Researcher: The target is an Lrp/AsnC family transcriptional regulator from Myxococcia: MTGAYVLINCSAGKTAEVVRALRRQGLREVRAVAGIYDIVAYVEARTPSQIGDLVVRKIQSLDGIERTMTMVSVRL

The starting nanobody, numbered sequentially, is: QVQLQESGGGLVQPGGSLRLSCAASGDNFSKYNVGWYRQAPGHQRELVAVKTVKLRDYYTESVKGRFTISRDNARKMVYLQMNSLKPEDTAVYYCNAYKLPGIDDDDDEEDYWGQGTQVTVSS

Computed backbone of the complex, before any changes:
Amino acid sequence: MTGAYVLINCSAGKTAEVVRALRRQGLREVRAVAGIYDIVAYVEARTPSQIGDLVVRKIQSLDGIERTMTMVSVRL
Amino acid sequence: QVQLQESGGGLVQPGGSLRLSCAASGDNFSKYNVGWYRQAPGHQRELVAVKTVKLRDYYTESVKGRFTISRDNARKMVYLQMNSLKPEDTAVYYCNAYKLPGIDDDDDEEDYWGQGTQVTVSS
């Protein structure tokens, strides 16, 4: 399993709606945050390629999202 | 409803190039995200490239720098330019168009697939 944190910026006033839409997509670890990003999500998939597919298809394709940054977890 | 038909597959030597085309029909083509997936025998279908309506293009790591996705909304076409082809690129390639419901909308997502075109890269 590969894990990743996805930092998300939303259109003005859309953060709560985007959180709900992300949860409807099946993302269980989604949090609104204060800072330069609006939402942090944590996702897992079997491979890094599948992380990319998930992020593009389920997150970046959602209306109300302006930017994302994906940080793939590493084991130390 | 969107219907998709791929073309341009074939047999090519390693290092060669192919350009896949996907003709779309139906309304509102410009509102759909478009992409290419591939499936080799014995493997699950995997994402190759996506061009979303809003954000930057995405490519799976193994094809970055070699493949380019493009679209022509006026002609309702999606393309995949594949350069520097390798035997591991051998697969059936599928065109995809999809649309998520709006953030305050309960509708189902729309997801349409072509029937696929075979690409074979053989030494």

Modeller: All structures and binding outcomes here are computed, not measured.

Researcher: What happens with I to L at position 103 and E to D at position 109, both in the nanobody's CDR3?

Modeller: I103 lies against target E17, A21, L62 and D63, while E109 forms salt bridges with target R57 and K58. Predicted affinity hardly moves, so the start remains the working design. L103 trades A21 for V18 and drops a backbone hydrogen bond to target R24. The shorter D109 loses both bridges, suggesting they are dispensable.

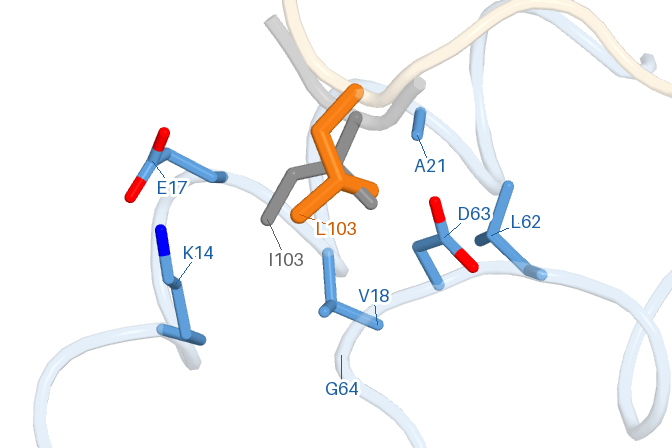
I to L at position 103 near target E17, V18, A21 and L62, with the old side chain gray, the new orange and target residues blue. Only one of the repeated predictions is pictured each time, with dashes for its possible hydrogen bonds; the text follows the consensus of the predictions, so the two can differ.

Researcher: And N to L at position 33, in CDR1, with N to D at position 96, in CDR3?

Modeller: N33 grazes target S61, and N96 hydrogen-bonds to target R57. This variant is far less likely to bind, by the model, and finds no reliable placement. Aspartate might seem to suit arginine, but burying a charge could be costly. Either swap may be responsible.

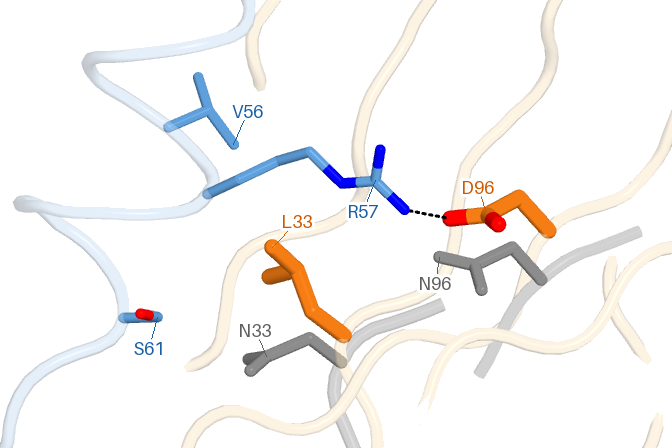
N to L at position 33 and N to D at position 96, with target V56, R57 and S61.

Researcher: What about Y to T at position 58, in CDR2, and D to E at position 105, in CDR3?

Modeller: Y58 rests on target G52 and V56, whereas D105 only brushes target R24. The calculation disfavors the pair and leaves the pose uncertain. Threonine is probably too small to cover that helix surface, though its effect isn't isolated.

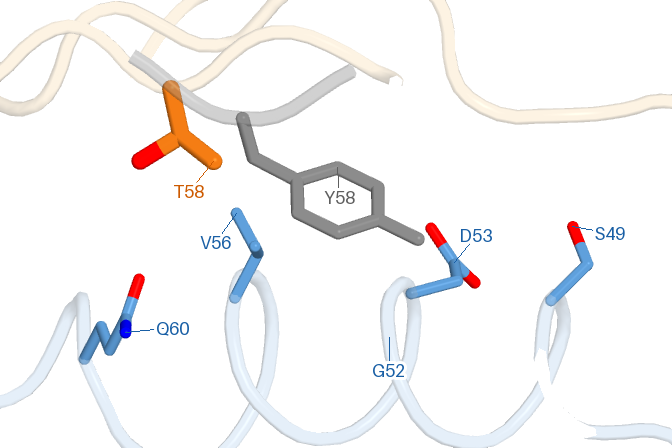
Y to T at position 58, with target G52, D53 and V56.

Researcher: Suppose we make L to Q at position 100, in CDR3, and E to Y at position 109?

Modeller: L100 contacts target Q25, K58, S61 and L62, and E109 has its two salt bridges. Computed binding is about unchanged, and neither swap is kept. Q100 hydrogen-bonds to Q25, S61 and the K58 backbone, and Y109 to target R57. These bonds may merely offset the contacts lost.

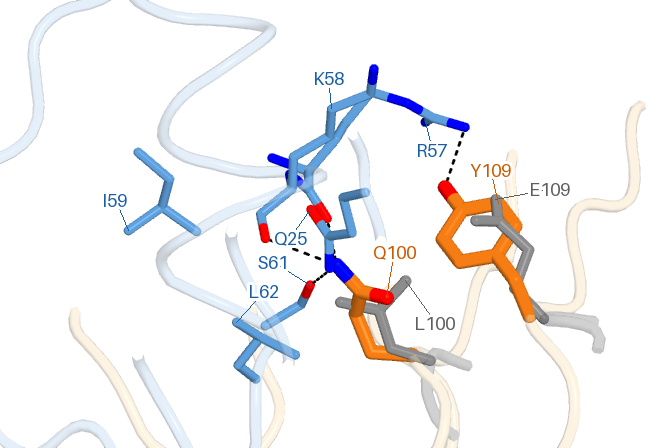
L to Q at position 100 and E to Y at position 109, with target Q25, R57, K58 and S61.

Researcher: How about K to M at position 54, in CDR2, with N to D at position 96?

Modeller: K54 forms a salt bridge with target D63, and N96 bonds to target R57. Predicted affinity is much lower, with no dependable pose. Suspicion falls again on D96, but methionine also gives up the charge pairing.

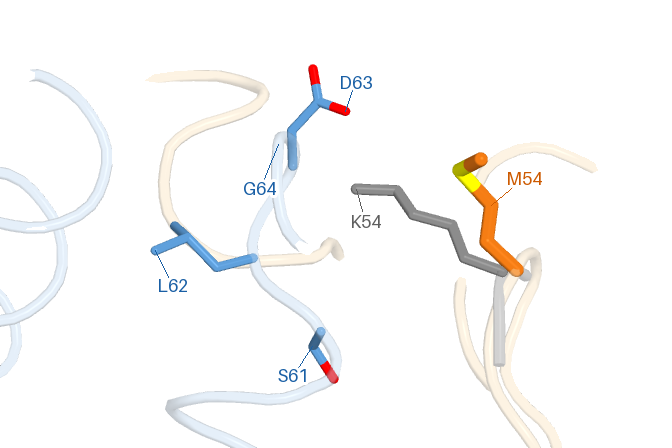
K to M at position 54, overlaid on the working design's pose near target L62 and D63.

Researcher: And T to M at position 52, in CDR2, with L to P at position 100?

Modeller: T52 scarcely reaches target V56 and S61, while L100 spans target Q25, K58, S61 and L62. The variant is predicted to bind more tightly and becomes the working design. M52 settles against target V56 and Q60, P100 retains S61 and L62, and nanobody N33 gains a hydrogen bond to S61. Methionine's longer, nonpolar side chain plausibly fills a gap, though the swaps share the credit.

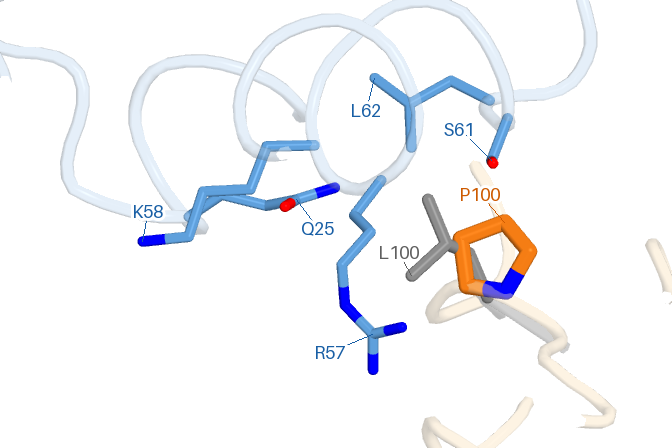
L to P at position 100, with target Q25, K58, S61 and L62.

Researcher: What of Y to W at position 58, Y to Q at position 98 and D to W at position 105?

Modeller: Y58 covers target V56, and D105 has no lasting contact. Y98, in CDR3, lies over target R57 and S61 and hydrogen-bonds to the R57 backbone. The combination is computed to be highly unfavorable, without a trustworthy pose. Glutamine removes a flat packing surface, and tryptophan may crowd position 58.

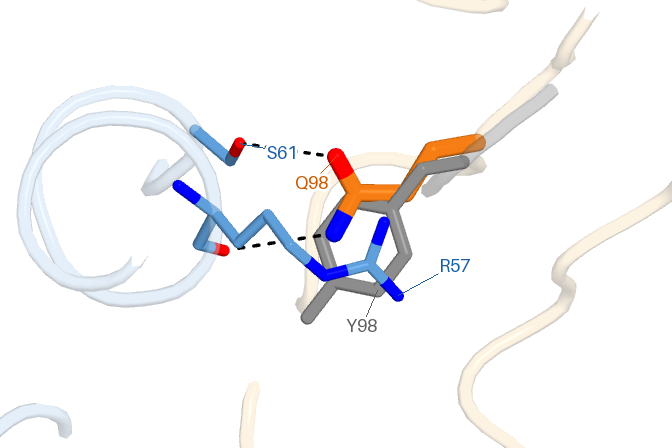
Y to Q at position 98, with target R57 and S61.

Researcher: Take N to Y at position 96, D to E at position 105 and D to L at position 111, all in CDR3.

Modeller: N96 hydrogen-bonds to target R57 and D111 forms a salt bridge with it, while D105 has no regular partner. Much weaker binding is predicted, and the placement is unresolved. Replacing two of the arginine's polar partners with bulkier, greasier groups is a likely cause.

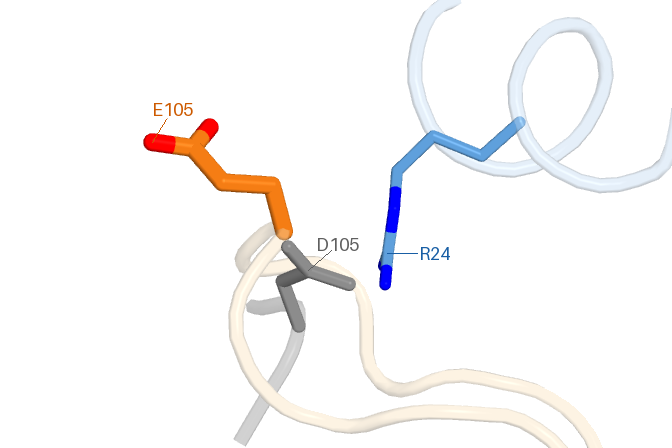
D to E at position 105, with target R24.

Researcher: What about Y to H at position 98 and D to S at position 111?

Modeller: Both original residues engage target R57, through ring contact and a backbone bond at 98 and through charge at 111. The calculation strongly disfavors this variant and cannot place it reliably. A smaller ring and a neutral serine may leave the arginine poorly held.

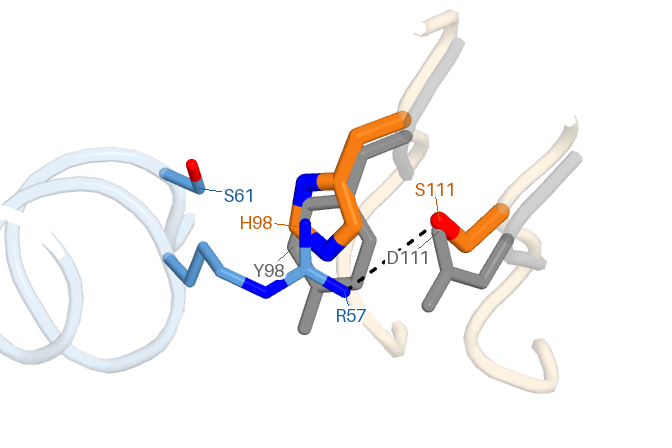
Y to H at position 98 and D to S at position 111, with target R57 and S61.

Researcher: And N to L at position 33 with D to Y at position 111?

Modeller: In the working design, N33 hydrogen-bonds to target S61 and D111 pairs with target R57. By the model, binding becomes far less likely, and no convincing pose emerges. Leucine cannot make that bond and tyrosine lacks the charge, so either loss could matter.

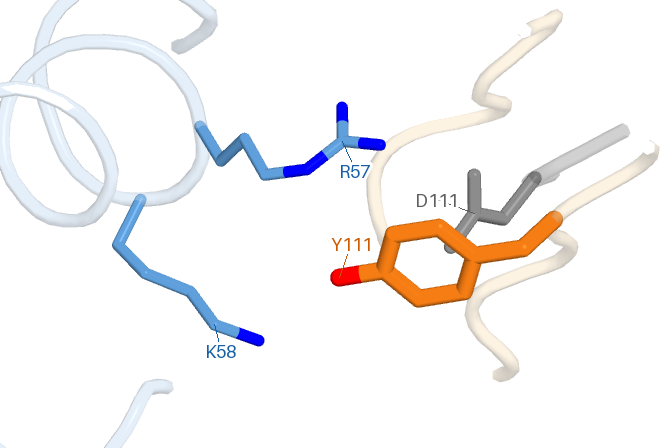
D to Y at position 111, with target R57 and K58.

Researcher: How do Y to L at position 58 and Y to F at position 98 fare?

Modeller: Y58 sits on target V56, and Y98 on target R57 and S61. Predicted affinity falls sharply, leaving the geometry in doubt. Position 58 loses its ring and 98 only its hydroxyl, but this pair cannot separate the effects.

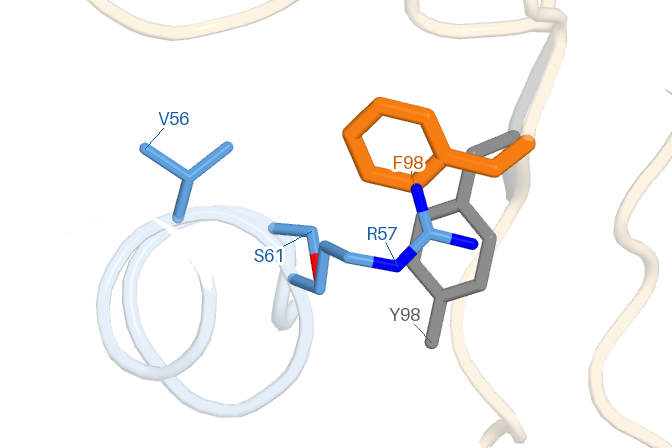
Y to F at position 98, with target V56, R57 and S61.

Researcher: What about L to H at position 55, in CDR2, with I to L at position 103?

Modeller: L55 touches target Q60 and E66. I103 meets target E17, V18 and D63, and its backbone bonds to target R24. The calculation favors this pair, and both swaps enter the working design. H55 keeps leucine's contacts and adds a hydrogen bond to the Q60 backbone, while L103 loses E17. Since L103 appeared earlier in a neutral variant, histidine's new bond is the likelier explanation.

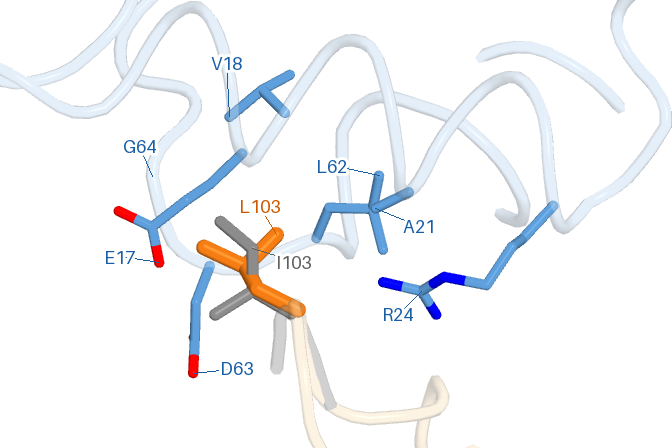
I to L at position 103, with target E17, V18, R24 and D63.

Researcher: And D to S at position 105 with E to D at position 109?

Modeller: Neither residue now contacts the target consistently. Predicted affinity is higher, so both swaps are carried forward. S105 just skims target R24, D109 has no stable partner, and nanobody Y98 regains contact with target S61. The contacts hardly explain the gain, though trimming charge from this acidic loop might help.

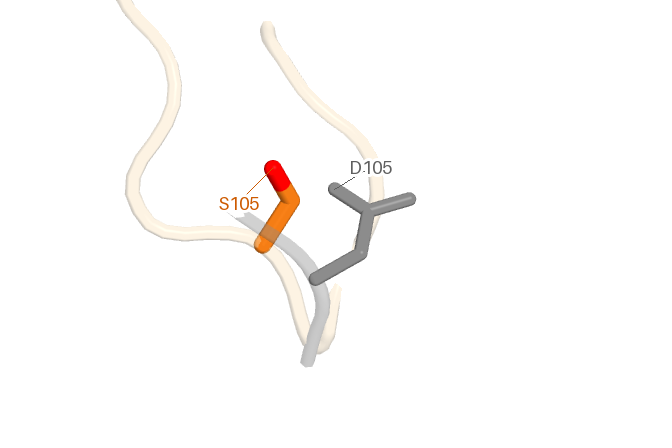
D to S at position 105, with no target residue close enough to draw.

Researcher: Consider D to E at position 57, in CDR2, and Y to W at position 98.

Modeller: Nanobody D57 has no regular target contact, while Y98 covers target R57 and S61 and bonds to the R57 backbone. This variant is predicted to bind more weakly. E57 stays unengaged, and W98 meets target V56 and R57 but loses S61 and the bond. Nanobody H55 lets go of target Q60 as nanobody R56 bonds there instead, so the larger ring may be shifting the fit.

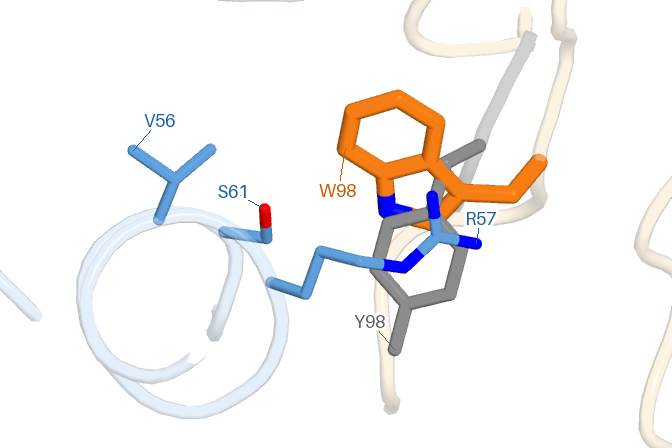
Y to W at position 98, with target V56, R57 and S61.

Researcher: What about Y to F at position 98, P to H at position 100 and S to N at position 105?

Modeller: Y98 lies on target R57 and S61, P100 on target S61 and L62, and S105 is just within reach of target R24. The trio is computed to be favorable and becomes the working design. F98 loses the backbone bond but adds target V56, H100 keeps proline's contacts and hydrogen-bonds to target Q25, and N105 has no steady partner. Added packing and the Q25 bond may both contribute. The hydroxyl at 98 looks expendable, which points to L58 in the earlier F98 variant.

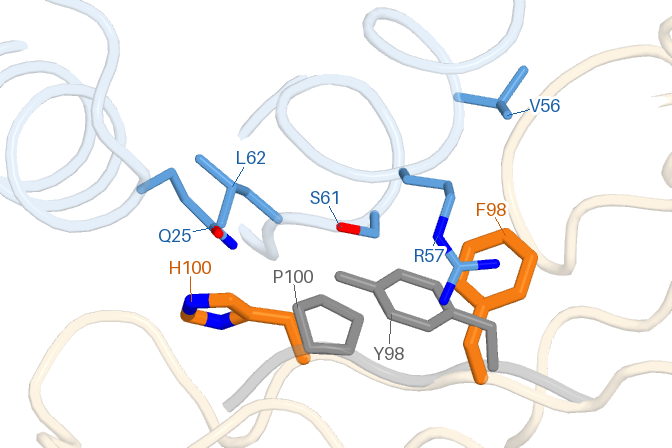
Y to F at position 98 and P to H at position 100, with target Q25, V56, R57 and S61.

Researcher: And F to S at position 98 with D to E at position 109?

Modeller: F98 covers target V56, R57 and S61, while D109 only fringes target Q25, R57 and K58. Predicted affinity is far lower, and the pose cannot be pinned down. Earlier working designs tolerated E109, so losing the ring is the probable cause.

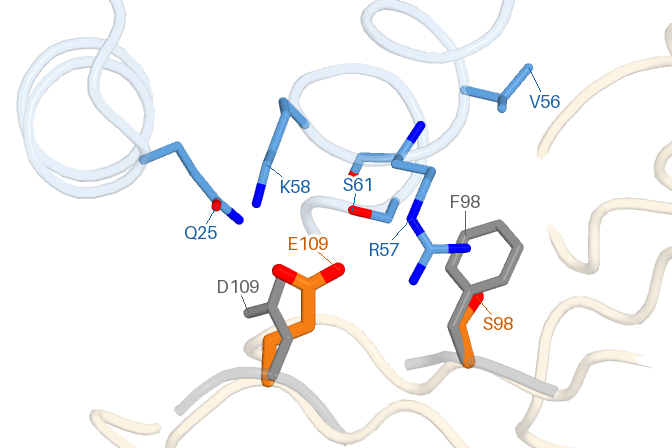
F to S at position 98 and D to E at position 109, overlaid on the working design's pose near target V56, R57 and S61.

Researcher: Which design comes out best, and what does this target want?

Modeller: The best carries M52, H55, F98, H100, L103, N105 and D109. It is predicted to bind much more tightly than the start, with a confidently modelled interface: QVQLQESGGGLVQPGGSLRLSCAASGDNFSKYNVGWYRQAPGHQRELVAVKMVKHRDYYTESVKGRFTISRDNARKMVYLQMNSLKPEDTAVYYCNAFKHPGLDNDDDDEDYWGQGTQVTVSS

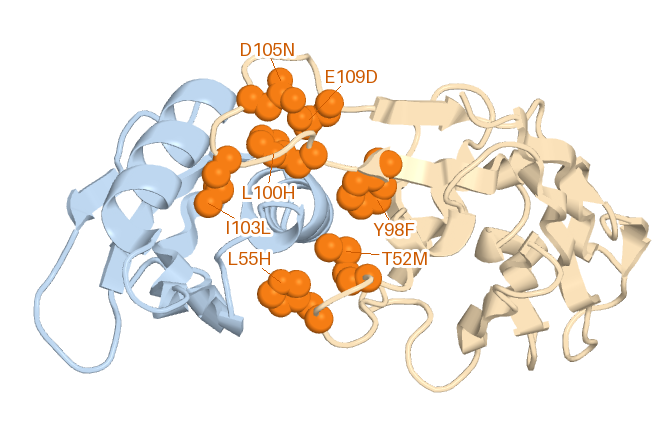
The final complex, with the target pale blue, the nanobody pale orange and side chains that differ from the start as orange spheres.

The predictions favor surrounding target R57 with nanobody hydrogen-bond partners, Y37 and N96, and an acid, D111. They favor covering target V56 with methionine at 52, tyrosine at 58 and phenylalanine at 98. Around that core, histidines at 55 and 100 combine packing with hydrogen bonds to target Q60 and Q25, and an aliphatic residue at 103 suits target V18. Positions 105 and 109 need no firm contact.

The calculations discourage shrinking or enlarging the rings at 58 and 98, replacing N96, neutralizing D111 or putting leucine at 33. Every swap came with others, so these preferences remain inferences.